# Designing a minibinder against Immunity protein 35

The target is Immunity protein 35 from Streptosporangium subroseum.

Target sequence: MMIEARRAEYMRVIEIRATGCEGHAIVVSEYDWYGFLANIKGDLYEPHFGSDDRVFVTIGRGTLSSVETDPESWQFFVSAVKATLFDNLPEPLESWQNARTLKELGQQRMRRLWRAPDTR

Starting binder sequence: SKEEELLNALNELIAAGVVSPKQEKKLRKIIKKIVGSSLLRQFFYAQARVVLHEDTNESVDEMIEALEIYIEIDEEEKAQ

Predicted starting complex, target first:
């Protein structure tokens, strides 16, 4: 259950969910999102580990704003955050983004930039 | 209650001194429209955090406009 995020279209907020958890997305301000990413990069954030080997990730204010995932997916997300893959989510309207899709988007953008130069 | 939680978030914005009386009326109407939707309540709370960070009257207008758009989208989806 990978952690996925996307920009909201009409607000400066980020939607977050675990893959396959439809209808359980949580919403946080852009400011709380970037603070969360910074805390992960600084090793200042610890998720809550449940009794059944579940990982509960809280972002921003309130205990009602949590994402449930597993230890492997959490470690994969942390690695992606430290690799800055979540620092610049694409413009809104698109599908949910996880570490794999963000890596692929970066590679696709690099390939587009190296297409044939402008010739008249 | 869920409505009381939304009203508490609104009171926090009012206490920050950025909400006009006209904007307050609009936000109270919005609260009544969104109380039954977990997703729309989350948008309200998240955008309220944006307003508290920006600390401007203009950001409250942006919050109202955005919430009205999301309410319309939610109503269209439920109407099928």
């Amino acid at each position: 259950m990978m952690i996925e995020a996307r920009r909201a279209e009409y607000m400066r907020v980020i939607e977050i969910r675990a893959t396959g958890c439809e209808g359980h997305a949580i919403v946080v301000s852009e400011y709380d999102w970037y603070g969360f990413l910074a805390n992960i990069k600084g090793d200042l954030y610890e998720p809550h580990f449940g009794s059944d080997d579940r990982v509960f990730v809280t972002i921003g204010r309130g205990t009602l704003s949590s994402v449930e995932t597993d230890p492997e997916s959490w470690q994969f997300f942390v690695s992606a955050v430290k690799a800055t893959l979540f620092d610049n989510l694409p413009e809104p309207l698109e599908s949910w983004q996880n570490a794999r899709t963000l890596k692929e988007l970066g590679q696709q953008r690099m390939r587009r930039l190296w297409r044939a130069p402008d010739t008249r | 209650s869920k409505e009381e939680e939304l009203l508490n978030a609104l009171n926090e914005l009012i206490a920050a001194g950025v909400v006009s009386p006209k904007q307050e009326k609009k936000l109270r109407k919005i609260i009544k429209k969104i109380v039954g939707s977990s997703l729309l309540r989350q948008f309200f709370y998240a955008q309220a955090r944006v307003v508290l960070h920006e600390d401007t009257n203009e950001s409250v207008d942006e919050m109202i406009e955005a919430l009205e758009i999301y309410i319309e989208i939610d109503e269209e989806e439920k109407a099928q």

All structures and changes in binding described here are computed predictions, not measurements.

## Candidate 1: Gln42→Ile, Ile69→Leu

These binder substitutions are predicted to weaken binding relative to the starting design, our initial running best. Gln42, on helix 3, hydrogen-bonds to the backbone of target Ala25 and Val27, which an isoleucine side chain cannot do. Ile69, on helix 4, rests against target Tyr10. The candidate has no reliable pose, so its new contacts are unknown.

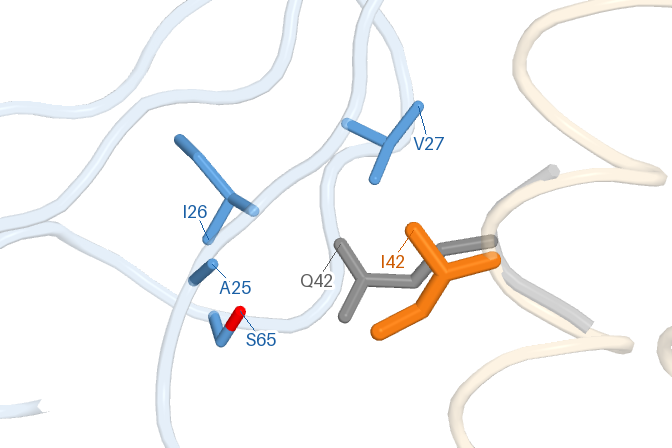
Gln42→Ile near target Ala25, Ile26 and Val27, with the old side chain gray, the new one orange and target residues blue. Throughout, dashed lines are the polar contacts of just the one model drawn; the description keeps to bonds found in a majority of the models.

## Candidate 2: Glu12→Met, Ala46→His, Tyr70→Glu

Computed binding drops sharply. In the running best, binder Glu12 on helix 1 pairs with target Arg61, Ala46 nestles against target Val13, Val27 and Val28, and Tyr70 hydrogen-bonds to the backbone of target Glu9 and Tyr10. Histidine may crowd the valines, but the model cannot place this binder with confidence.

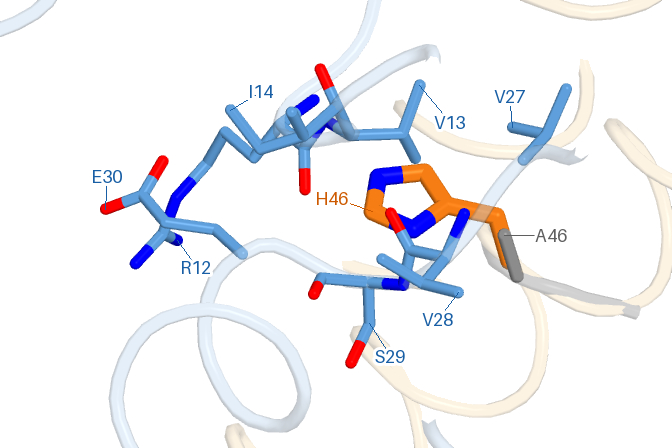
Ala46→His, overlaid on the earlier pose, with target Val13, Val27 and Val28.

## Candidate 3: Glu12→His, His53→Lys

This pair is computed to be unfavorable. It removes the binder's negative charge opposite target Arg61 and the ring that lies against target Tyr31. Either loss could matter, and the resulting pose is too uncertain to say more.

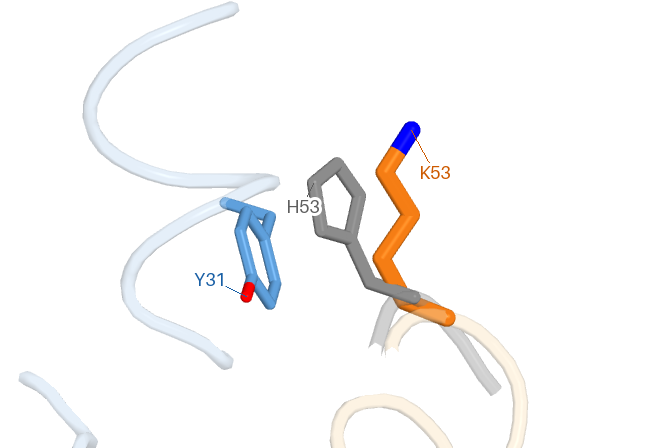
His53→Lys beside target Tyr31.

## Candidate 4: Glu12→His, Val50→Ala

The substitutions are predicted to impair binding severely, and no dependable pose emerges. Binder Val50 fills space against target Arg12, Ser29 and Tyr31. Candidate 3 shares Glu12→His and suffers less, suggesting that shrinking Val50 costs more than replacing His53 with lysine.

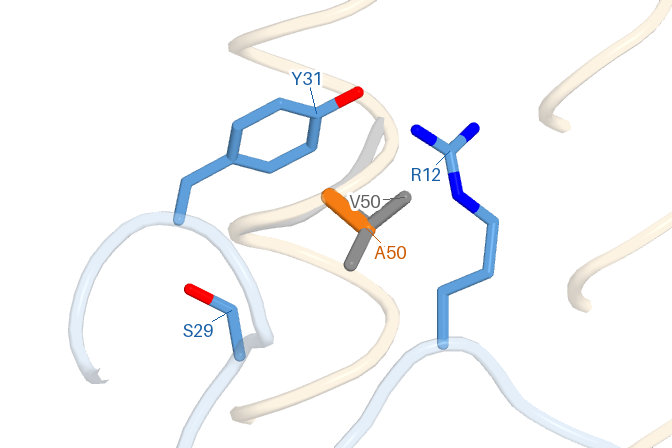
Val50→Ala, superimposed on the earlier pose, with target Arg12, Ser29 and Tyr31.

## Candidate 5: Glu5→Lys, Gln42→Leu, Glu54→Ile

Here computed binding goes far down. Binder Glu5 has no lasting target contact, but Glu54 forms a salt bridge with target Arg12 and a hydrogen bond with target Tyr31. Hydrocarbon side chains can replace neither these bonds nor those of Gln42, which may explain why the placement becomes uncertain.

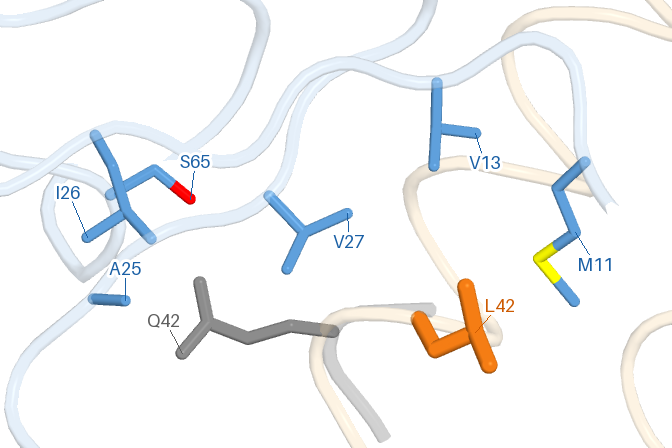
Gln42→Leu, set on the earlier pose, near target Ala25, Ile26 and Val27.

## Candidate 6: Val50→Ala, Ile69→Pro

This combination is predicted to diminish binding greatly. Alanine again trims binder position 50, while proline replaces a side chain touching target Tyr10. Proline lacks a backbone amide hydrogen and may distort helix 4, although there is no trustworthy structure to confirm this.

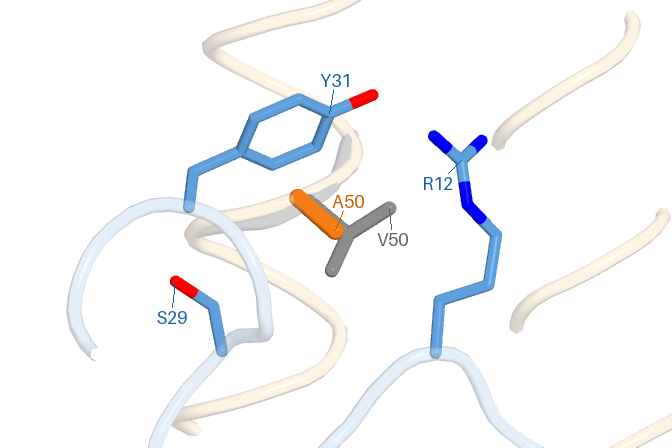
Val50→Ala in the frame of the earlier pose, facing target Arg12, Ser29 and Tyr31.

## Candidate 7: Glu12→Phe, Leu39→Lys

The candidate is predicted to weaken binding. Phenylalanine cannot keep the salt bridge to target Arg61, and lysine puts a charge where binder Leu39 only grazes target Val27. The pose is unresolved, leaving both as possible causes.

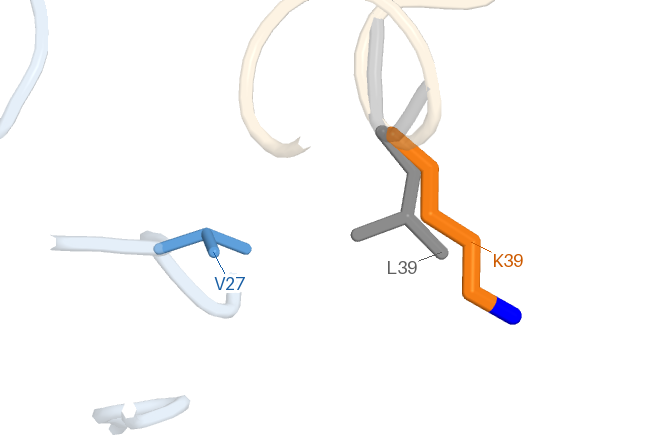
Leu39→Lys, overlaid on the earlier pose, beside target Val27.

## Candidate 8: Gln42→Ile, Gln47→Trp

Together these are computed to be highly unfavorable, with no convincing pose. Binder position 42 again loses its hydrogen-bonding amide. Gln47 leans on target Met11, where a large, rigid indole may not fit.

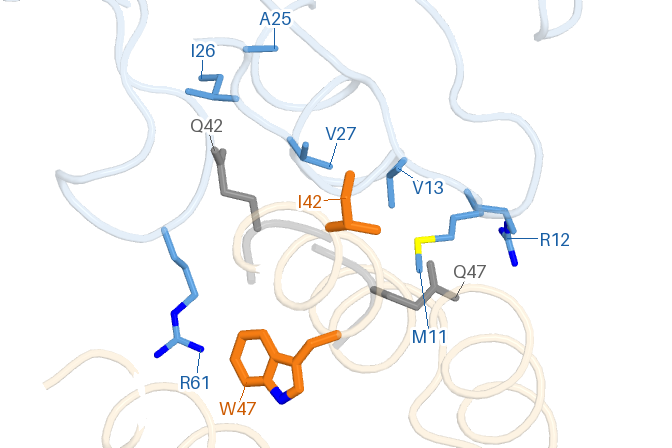
Gln42→Ile and Gln47→Trp, placed on the earlier pose, with target Met11, Val13 and Val27.

## Candidate 9: Ala46→Gln, Ile73→Trp

Computed binding falls steeply. Binder Ile73 merely brushes target Tyr10, whereas Ala46 sits against the target's valines. Glutamine, like histidine earlier, may be too large and polar there, but the placement is unreliable and the tryptophan could also be responsible.

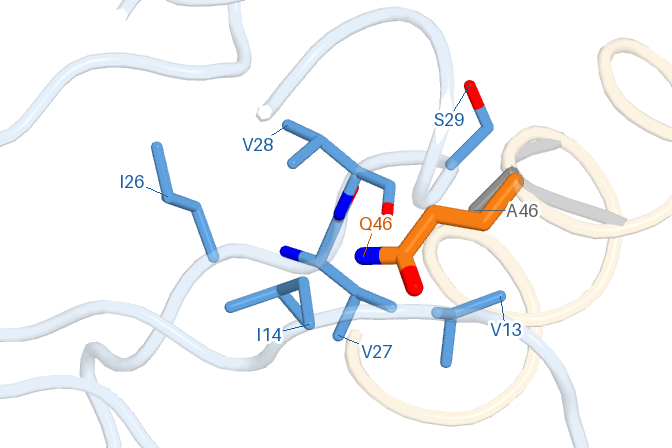
Ala46→Gln, superimposed on the earlier pose, among target Val13, Val27 and Val28.

## Candidate 10: Gln42→Trp, Arg49→Tyr

The aromatic pair is predicted to impair binding heavily. Binder Arg49 forms a salt bridge with target Asp32 and lies against the like-charged target Arg61. Tyrosine removes any repulsion but also the bridge, while tryptophan cannot reproduce the Gln42 amide. The model settles on no clear pose.

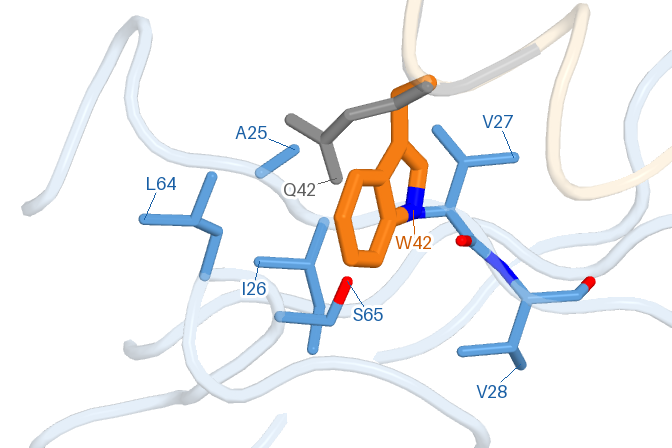
Gln42→Trp, set on the earlier pose, near target Ala25, Val27 and Leu64.

## Candidate 11: Glu12→Asp, Gln42→Lys, Ala66→Leu

These substitutions are predicted to weaken binding greatly. Aspartate keeps the charge facing target Arg61 but has less reach. Lysine can donate hydrogen bonds but, unlike glutamine, cannot accept them, and leucine adds bulk against target Tyr10 and Met11. With the pose in doubt, these effects cannot be separated.

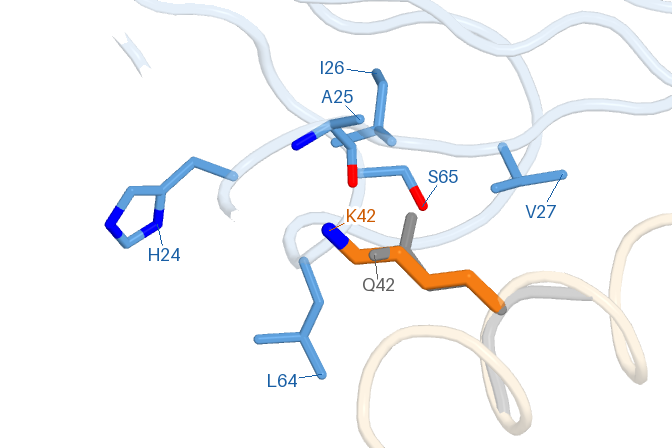
Gln42→Lys, overlaid on the earlier pose, with target Ala25, Ile26 and Val27.

## Candidate 12: Phe43→Tyr, His53→Tyr

The two tyrosines are predicted to strengthen binding greatly. Binder Tyr43 keeps the phenylalanine's contacts with target Met11, Val13 and Val27 and adds a hydrogen bond to target Glu15. Binder Tyr53 still lies against target Tyr31 and now hydrogen-bonds to target Asp32, while binder Glu54 gains packing against that same Tyr31.

Each ring thus keeps its packing and offers a hydroxyl to a carboxylate, though their separate contributions are unknown. This candidate becomes the running best.

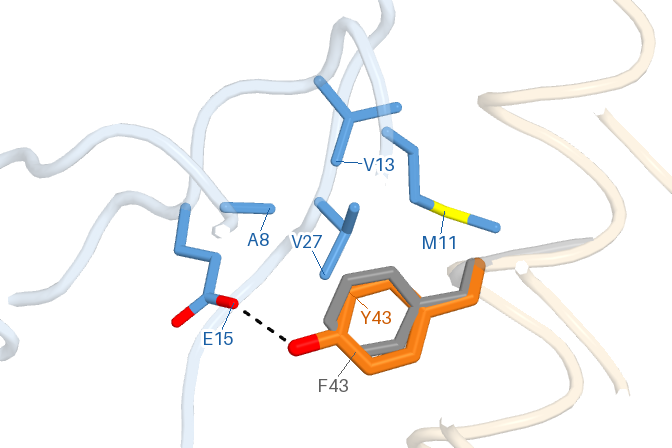
Phe43→Tyr with target Met11, Val13, Glu15 and Val27.

## Candidate 13: Tyr45→Ile, Gln47→Met, Asp55→Asn

Computed binding goes up. Binder positions 45 and 55 have no steady target contact before or after. Met47 touches target Met11 as glutamine did, but its flexible, nonpolar chain is plausibly a better partner. Binder Val50 and Glu62 now also meet that methionine, while Tyr43 and Ala66 leave it, and Ala66 leaves target Tyr10 too. All three substitutions enter the running best.

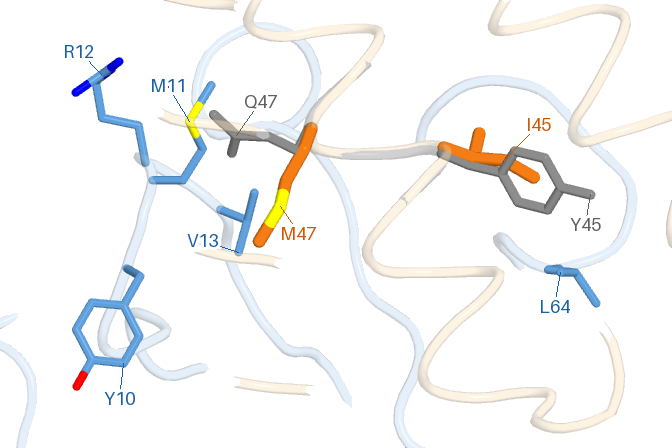
Gln47→Met and Tyr45→Ile, with target Tyr10, Met11, Arg12 and Val13.

## Candidate 14: Asn8→Ser, Tyr43→Phe

This pair is predicted to improve binding. Binder position 8 makes no lasting target contact with either side chain. Phe43 gives up the hydrogen bond to target Glu15 but lies against target Val13, Glu15, Val27 and Leu113, and binder Tyr53 gains packing against target Asp32.

Broader packing may outweigh the lost bond, which hints that Tyr53 supplied much of the predicted gain in candidate 12. Ser8 and Phe43 both pass into the running best.

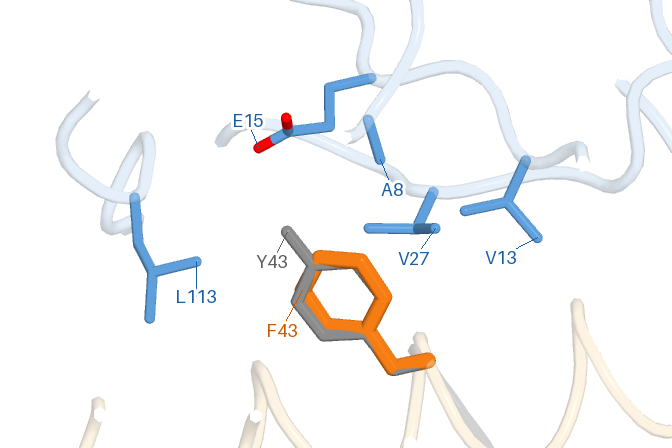
Tyr43→Phe, with the old binder overlaid on the new pose, near target Val13, Glu15, Val27 and Leu113.

## Candidate 15: Phe43→Tyr, Tyr53→His

The exchange is predicted to diminish binding. Binder Tyr43 regains its hydrogen bond to target Glu15 but loses contact with target Leu113. His53 keeps touching target Tyr31 but no longer reaches target Asp32. Elsewhere, binder Glu62 loses its salt bridge with target Arg12, and Tyr70 its hydrogen bond to the backbone of target Tyr10. The running best retains Phe43 and Tyr53.

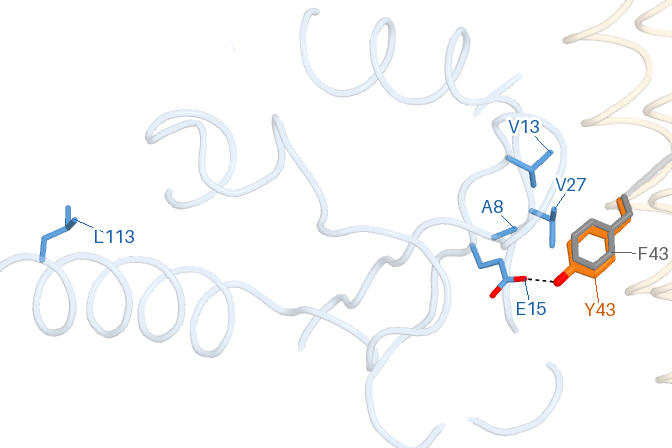
Phe43→Tyr beside target Val13, Glu15, Val27 and Leu113.

## Candidate 16: Leu39→Asp, Lys78→Arg

Computed binding is essentially unchanged. Binder Leu39 rests on target Leu113 and Lys78 skims target Arg115, whereas neither replacement holds a target contact. Binder Tyr70 also loses its hydrogen bond to target Tyr10. These contacts appear dispensable here, and the running best stays as it is.

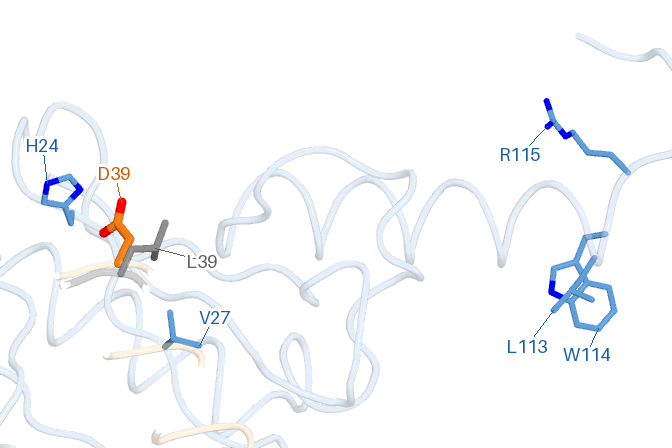
Leu39→Asp near target Val27, Leu113 and Arg115.

## Candidate 17: Met47→Gln, Tyr53→His

Restoring these starting residues is predicted to impair binding severely, and the pose shifts. Binder Gln47 still touches target Met11, but Val50 and Glu62 lose hold of it as Phe43 moves against it. His53 again lacks the bond to target Asp32. The loss exceeds that of candidate 15, which also carries His53, supporting a role for Met47. Neither substitution is kept.

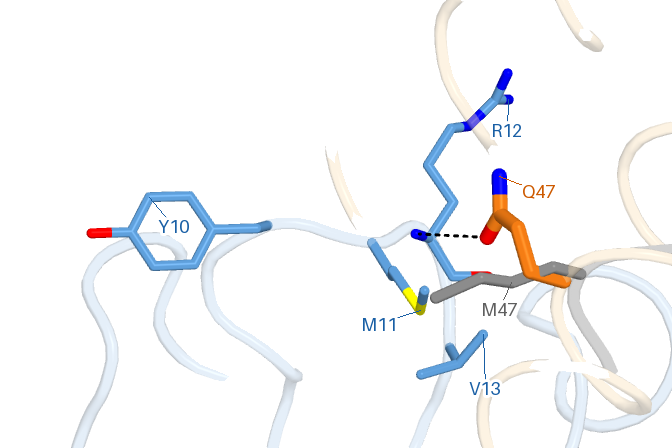
Met47→Gln with target Tyr10, Met11, Arg12 and Val13.

## What this target wants from a binder

The best design overall is candidate 14, carrying Asn8→Ser, Tyr45→Ile, Gln47→Met, His53→Tyr and Asp55→Asn. Its interface is modelled with confidence, and it is predicted to bind far more strongly than the starting design.

Final binder sequence: SKEEELLSALNELIAAGVVSPKQEKKLRKIIKKIVGSSLLRQFFIAMARVVLYENTNESVDEMIEALEIYIEIDEEEKAQ

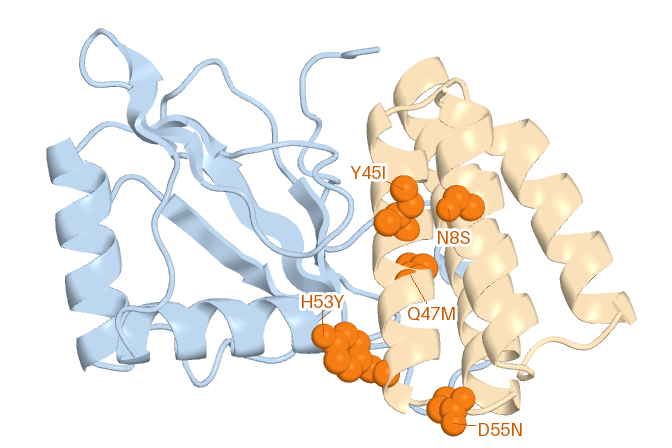
The final complex, with the target pale blue, the binder pale orange and the side chains that differ from the start as orange spheres.

The predictions favor a binder whose helix 3 carries the core of the interface. On the target's hydrophobic strand surface, they favor an amide at binder position 42 to bond with the backbone, phenylalanine at 43 and a small alanine at 46. Nonpolar Met47 and Val50 suit target Met11. Around the neighboring polar patch, they favor binder Tyr53 against target Tyr31 and Asp32, Arg49 paired with target Asp32, and Glu54 paired with target Arg12.

Helix 4 extends the modelled interface. Binder Glu62 also pairs with target Arg12, Met63 touches target Met11, Ile69 and Tyr70 meet target Tyr10, and Ile73 meets target Leu113. Acidic binder residues Asp74 and Glu77 face target Arg115.

The predictions argue against replacing Gln42, enlarging Ala46, shrinking Val50, removing the charges at 49 and 54, putting proline in helix 4, or returning to Gln47 and His53. Every substitution was made alongside others, so these preferences are inferences from recurring patterns and modelled contacts.